# Fitting a minibinder to a bacterial DNA repair protein

How can a small helical protein grip a surface where greasy side chains sit among lysines, histidines and serines? Covering nonpolar atoms usually pays, but a polar group stripped of its water needs a new partner. That is the problem this DNA repair protein from Alphaproteobacteria poses for a 71-residue minibinder. All structures and effects here come from comparing computed models, not from measurement.

The target: MTGDLFANEPPRNLLPFDGEVLLLRDIMADDEADKTFARLQSNIVWQQETAKIHGKEIAVPRLTAWYGEVAYRYSGVYHPASPFPRIVAPLRTLAEDLAGAAFNTVLLNQYRDGRDSVSWHADDEEVLGENPVIASLTFGQERRFHLRHKKTGDRISVDLPHNSALIMSGATQHCWVHQLPKTARQVGPRINLTFRNTRPESR

The starting binder: MTVEEIFDKYLESGDPETFWSLVDEDDEEARFLFRTFLEFARDGERRGENLSIEQMKKIFRDVMDLMQRPH

A model of the two together, with the target as the first chain:
Amino acid sequence: MTGDLFANEPPRNLLPFDGEVLLLRDIMADDEADKTFARLQSNIVWQQETAKIHGKEIAVPRLTAWYGEVAYRYSGVYHPASPFPRIVAPLRTLAEDLAGAAFNTVLLNQYRDGRDSVSWHADDEEVLGENPVIASLTFGQERRFHLRHKKTGDRISVDLPHNSALIMSGATQHCWVHQLPKTARQVGPRINLTFRNTRPESR
Amino acid sequence: MTVEEIFDKYLESGDPETFWSLVDEDDEEARFLFRTFLEFARDGERRGENLSIEQMKKIFRDVMDLMQRPH
């Protein structure tokens, strides 16, 4: 019996140790994924965060939108509760089913082209708990994603395709950093939805 | 060599080519960081402002931290 034509292998942990990262492909029907991407592009109120550095406004190189059932303070910034939009609510349910976890917040990122990115970081804020389960759904342009171990420097690279989910769990956020780097390649827009379980005023 | 160490080499030389020669050609994040920093130097030059070494380090770190900003 071969699995080559009609069997899917179970997802494998992409990390060799100190966490778990799974990539799930084809998380919905292809035409539904295409419609979802188009609806997210047109129905989400995208914003670009800025910071003032040495008197000059510098923009974060991506667009964002945030929704959540709880209000919380992050790095001194208050995030009021903002209900999940109709387009996002079914995606929350899908993410919870895929991850086997409950989620109460979502960050949407849009990477408009190869100049948009997020540099090395971990989702290790105290409000997320010790070993957070995080689900990131991807729509649109496939982009390269990297994880790097904080102590050993081991590096894992994976492409995050349209209609996919990245599930991160275990010690991943304590032991690894991740990025979605800029690319000089001509690429189109990518949208991801990162679902988390956020504790208000967590200890 | 970290991107911070490469930037320090640039500060020692005063020549942007030091950074370009040491950074990996495919490291678009580090290249973007340095280009962004150079805009501050150009803006300062237009205004007759001379940035101190400490100011240049702080600007580079602040830009780097912004690009790493989680939520």
């Amino acid at each position: 019996m071969t699995g080559d034509l009609f069997a899917n292998e179970p997802p494998r942990n992409l990390l060799p140790f100190d966490g778990e990262v799974l990539l799930l492909r084809d998380i919905m029907a292809d035409d539904e994924a295409d419609k979802t991407f188009a609806r997210l592009q047109s129905n989400i109120v995208w914003q670009q965060e800025t910071a003032k550095i040495h008197g000059k406004e510098i923009a974060v190189p991506r667009l964002t939108a945030w929704y959540g059932e709880v209000a919380y303070r992050y790095s001194g910034v208050y995030h009021p509760a903002s209900p999940f939009p109709r387009i996002v609510a079914p995606l929350r349910t899908l993410a919870e089913d895929l991850a086997g976890a409950a989620f109460n917040t979502v960050l949407l990122n849009q990477y408009r082209d190869g100049r948009d990115s997020v540099s090395w970081h971990a989702d290790d804020e105290e409000v997320l708990g010790e070993n957070p389960v995080i689900a990131s759904l991807t729509f649109g342009q496939e982009r390269r994603f990297h994880l790097r171990h904080k102590k050993t420097g081991d590096r894992i690279s994976v492409d995050l395709p349209h209609n996919s989910a990245l599930i991160m769990s275990g010690a991943t956020q304590h032991c690894w950093v991740h990025q979605l780097p800029k690319t000089a390649r001509q690429v189109g827009p990518r949208i991801n939805l990162t679902f988390r379980n956020t504790r208000p005023e967590s200890r | 060599m970290t991107v911070e160490e490469i930037f320090d080499k640039y500060l020692e030389s005063g020549d942007p080519e030091t950074f370009w020669s040491l950074v990996d050609e495919d490291d678009e994040e580090a290249r973007f960081l340095f280009r962004t920093f150079l805009e501050f130097a150009r803006d300062g030059e237009r205004r007759g402002e001379n940035l101190s070494i400490e100011q240049m380090k702080k600007i580079f770190r602040d830009v780097m931290d912004l690009m790493q900003r989680p939520h």

Each mutant is built on, and compared with, the working design, meaning the best so far.

## Helix 3, helix 4 and the tail

What happens when E28K reverses the charge of a helix 3 glutamate that just grazes target K182? The mutant is predicted to bind worse. The model cannot place it reliably, so repulsion between the lysines is only a plausible guess.

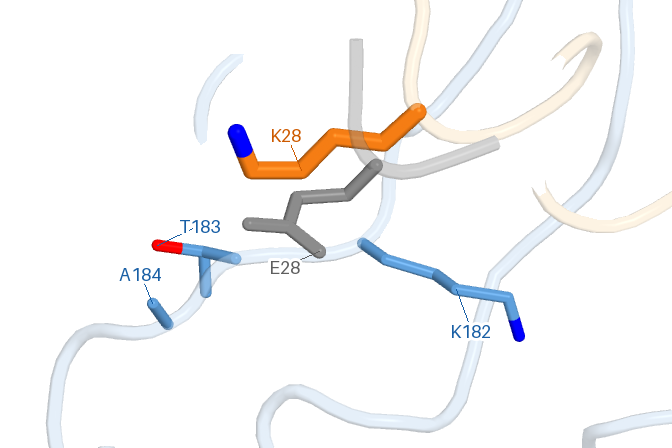
E28K near target K182, T183 and A184, with the old side chain gray, the new one orange and target residues blue. Here and below, any dashes link polar atoms that lie close in one sampled model; the text goes by what most predictions agree on, which may be fewer bonds.

Binder D62 in helix 4 rests against target I53, and P70 in the tail against target Y74; what do D62L and P70E do together? They make binding far less likely, by the model. No dependable pose emerges, and the effects of the two replacements cannot be separated.

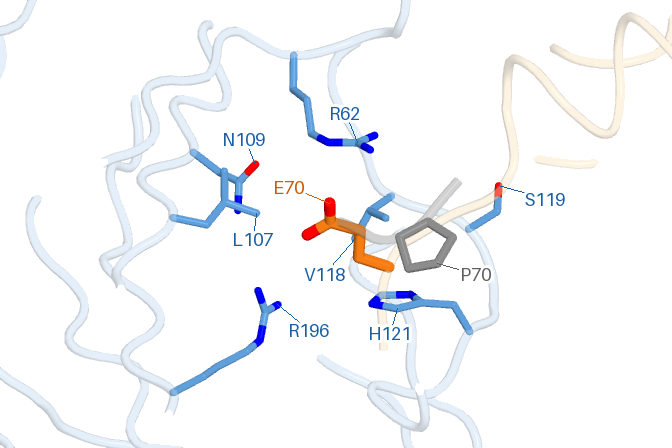
P70E, laid onto the working design's pose, near target R62, L107, H121 and R196.

What about L66W, which enlarges a helix 4 leucine nestled among target A51, I53, I58 and V60? It is predicted to weaken binding. The new contacts are uncertain, but tryptophan may be too bulky for this nonpolar patch.

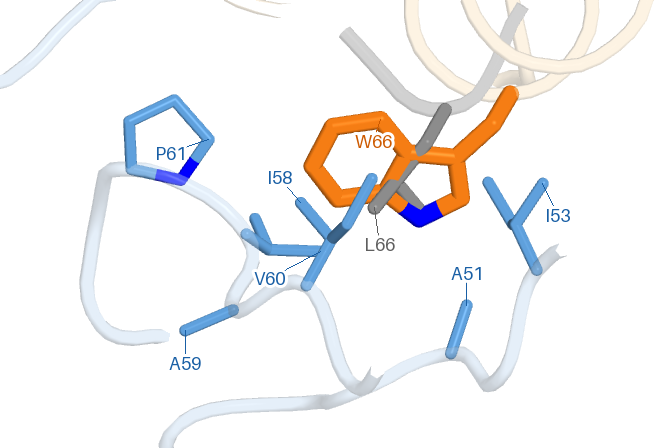
L66W among target A51, I53, I58 and V60.

Suppose E28D shortens the glutamate near target K182, while M67N replaces a helix 4 methionine that touches target P61 and pairs its backbone with target S119: what follows? The mutant is predicted to bind about as well, and the start remains the working design. D28 meets target K182 and hydrogen-bonds to the backbone of A184. N67 keeps the backbone pairing and adds hydrogen bonds to target R62, S117 and S119. These bonds may only repay the cost of displacing water, or the replacements may offset each other.

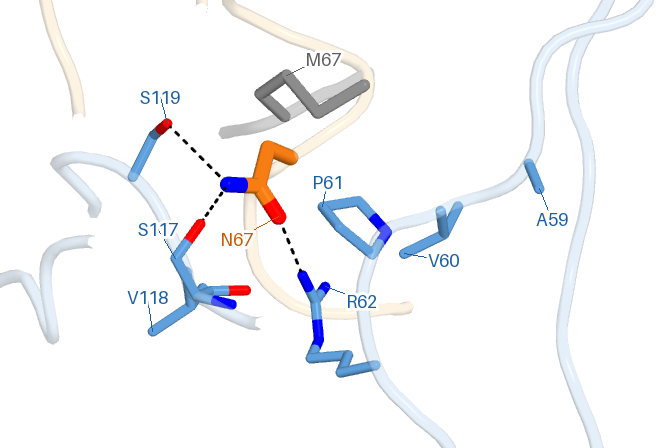
M67N beside target P61, R62, S117 and S119.

## Helix 3 and the target's lysines

In helix 3, E29 hydrogen-bonds to target S117 and S119 and touches P181 and K182, while binder F32 leans on that same lysine; how do E29D and F32Y fare? The pair is predicted to bind more tightly, and both enter the working design. D29 gives up the bond to target S119, keeps the one to S117 and gains one to the K182 backbone. Y32 still lies against the lysine. The new backbone bond may help, but neither replacement can be credited alone.

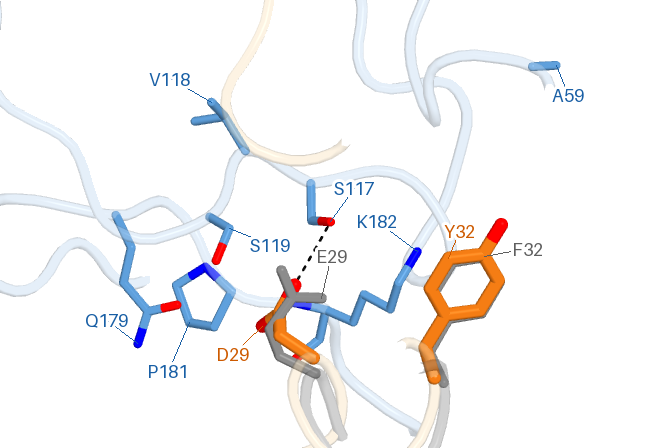
E29D and F32Y with target S117, S119, P181 and K182.

With binder E28 now resting on target K182, what does E28D do by itself? This mutant is predicted to bind much more weakly. D28 still touches the lysine, and the small contact changes elsewhere do not explain so large a drop.

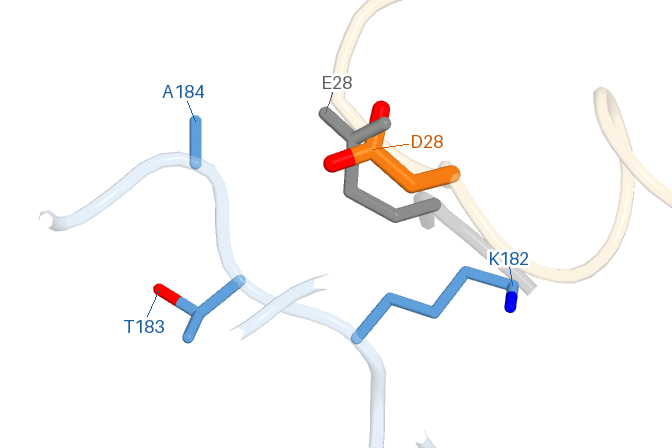
E28D beside target K182, T183 and A184.

Does the same shortening matter farther along helix 3, where E39D replaces a glutamate that only brushes target K56? Predicted binding is essentially unchanged, and E39 stays. The aspartate is just as peripheral, which suggests that neither acid contributes much.

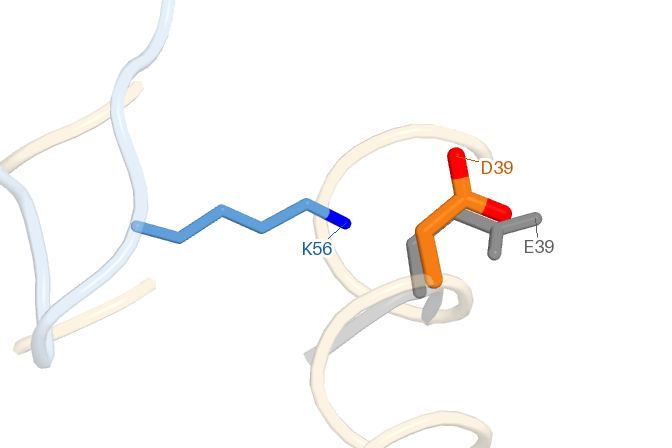
E39D near target K56.

What if E28L puts a hydrocarbon in place of the acid lying against target K182? It is predicted to strengthen binding and joins the working design. L28 spans target K182, T183 and A184, while binder T36, L66 and M67 pick up contacts with target I58, A51 and P61, respectively. A lysine has a long nonpolar stem beneath its charge, and leucine probably suits that stem and the adjoining loop.

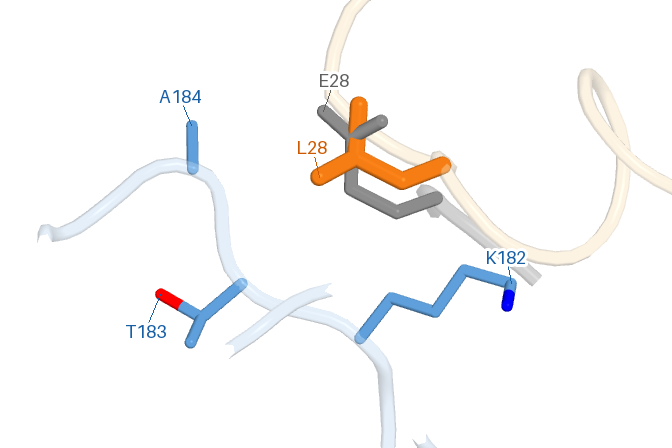
E28L with target K182, T183 and A184.

## Across the target's strands and loops

Binder M67 touches target P61 and pairs with the backbone of S119; what comes of M67Y? The mutant is less likely to bind, by the model. Y67 keeps both interactions and also reaches target I58, so the contacts leave this result unexplained.

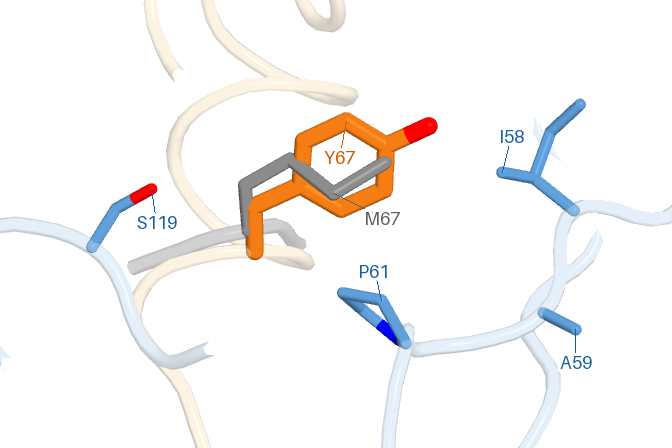
M67Y near target I58, P61 and S119.

What do L28Q and Y32D do, given that the leucine covers target K182 through A184 and the tyrosine lies on K182? Together they are predicted to bind far worse. D32 forms a salt bridge with that lysine, but Q28 hardly reaches it, and binder D29 loses its hydrogen bonds to target S117 and the K182 backbone. An exposed charge pair probably cannot make up for the lost packing and bonds.

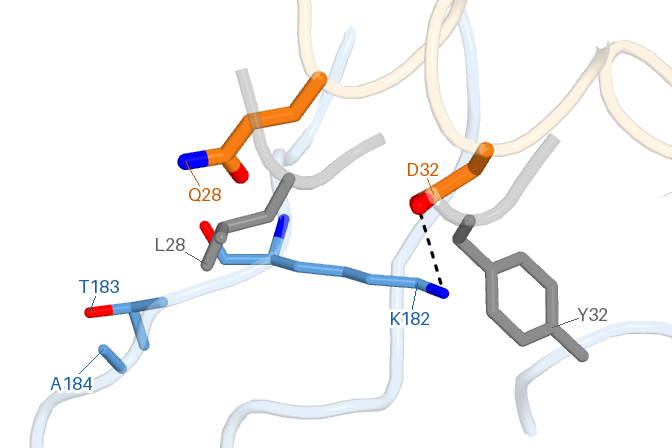
L28Q and Y32D beside target K182, T183 and A184.

In helix 3, D43 forms a salt bridge with target K56; how does D43Y compare? It is predicted to weaken binding sharply. The ring lies against the lysine without pairing with its charge, and binder T36 loses touch with target I58. The missing charge, the added bulk or both may be responsible.

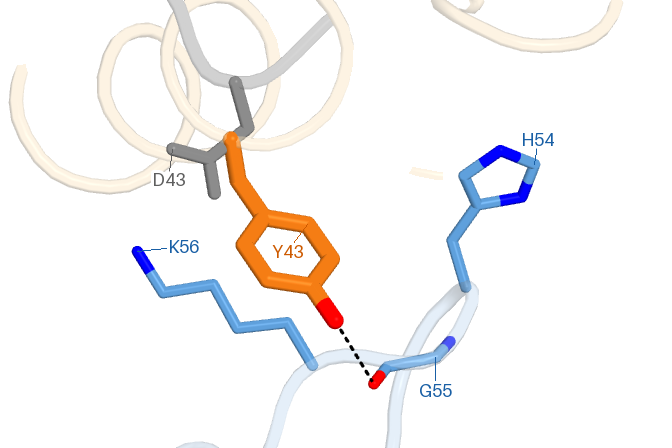
D43Y near target H54, G55 and K56.

How does the patch of target A51, I53, I58 and V60 respond when L66Y swaps the leucine covering it for tyrosine? By the model, this mutant is much less likely to bind. No trustworthy pose results, as with tryptophan, suggesting that the patch prefers a compact aliphatic side chain to a large ring.

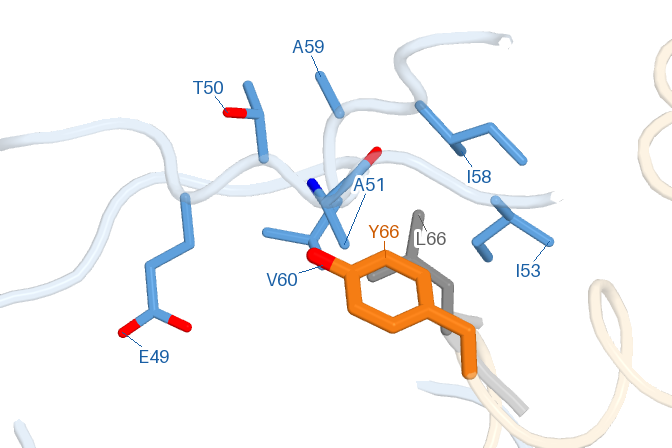
L66Y among target A51, I53, I58 and V60.

And Y32E alone, which exchanges the ring on target K182 for an acid? The mutant is predicted to bind more weakly. E32 touches the lysine but forms no salt bridge, and binder T36 parts from target I58. A ring probably covers the lysine's stem more effectively.

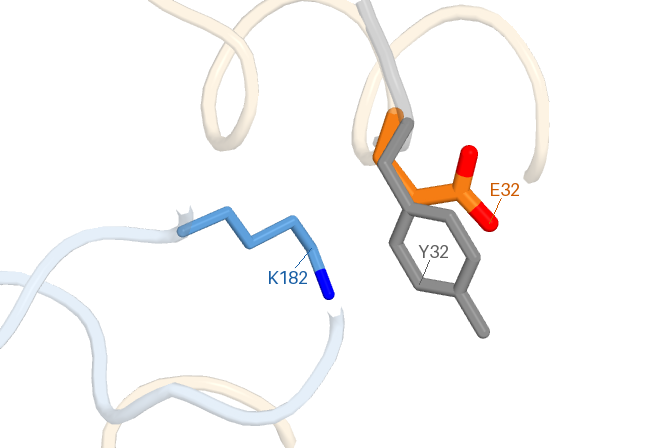
Y32E beside target K182.

## Around target I53 and H54

What happens when I59N makes a polar residue of the helix 4 isoleucine that contacts target H54? Binding is predicted to be much weaker. N59 still meets the histidine, but binder F40 and L51 no longer do, and T36 loses target I58. The isoleucine may hold together the nonpolar cluster around that histidine.

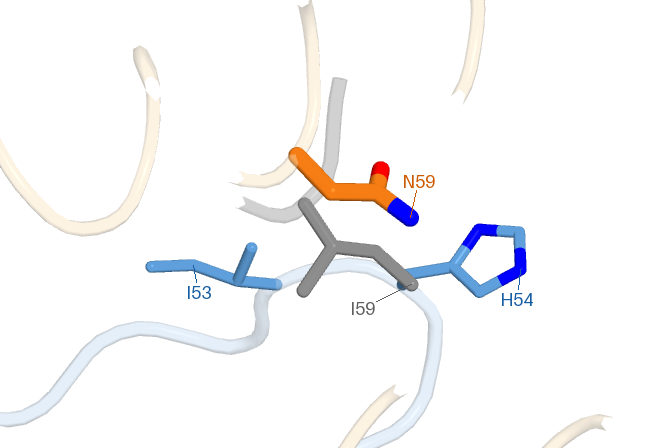
I59N with target I53 and H54.

In helix 3, F40 touches target I53, H54, K56 and I58; what does the smaller side chain of F40V do? The mutant is predicted to bind far more tightly and becomes the working design. V40 keeps only target I53 and I58. Binder R47 now hydrogen-bonds to the backbone of target H54, and binder E49 also bonds to that histidine. The gain comes although D43 loses its salt bridge to target K56, keeping simple contact, and D29 loses its bond to target S117. Perhaps removing the ring lets this part of the target settle against the binder's polar groups.

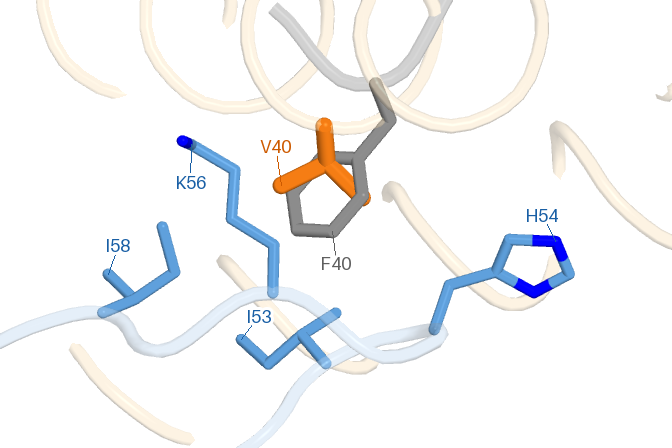
F40V among target I53, H54, K56 and I58.

## The whole interface

The best design of the series carries E28L, E29D, F32Y and F40V, and is predicted to bind far better than the start.

Its sequence: MTVEEIFDKYLESGDPETFWSLVDEDDLDARYLFRTFLEVARDGERRGENLSIEQMKKIFRDVMDLMQRPH

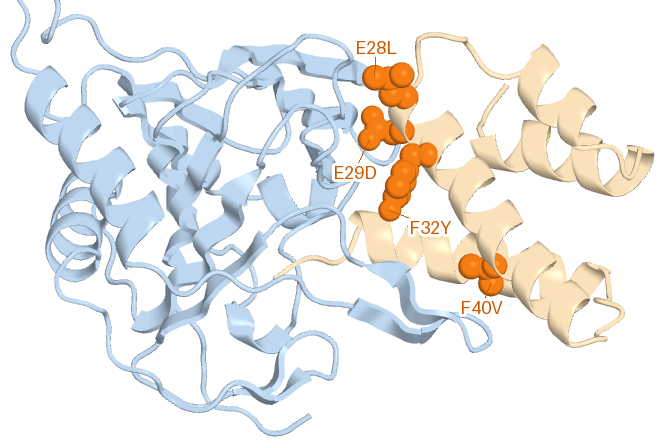
The final complex, with the target pale blue, the binder pale orange and side chains that differ from the start as orange spheres.

So what does this target want? Around its K182, the predictions favor leucine at binder position 28 and an aromatic ring at 32. Aspartate at 29 bonds to that lysine's backbone, though it is favored only as part of a pair with F32Y. Over the target's stretch from A51 to V60, they favor compact nonpolar side chains: valine at binder position 40, isoleucine at 59 and leucine at 66. Beside these, binder R47 and E49 supply hydrogen bonds to target H54, and the backbone of binder M67 pairs with target S119.

The predictions argue against large rings at binder positions 40, 43, 66 and 67, asparagine at 59, and charged residues at 28 or 32. On this surface, a nearby lysine does not automatically call for an acid, and a side chain that touches more of the target is not always predicted to hold it more tightly.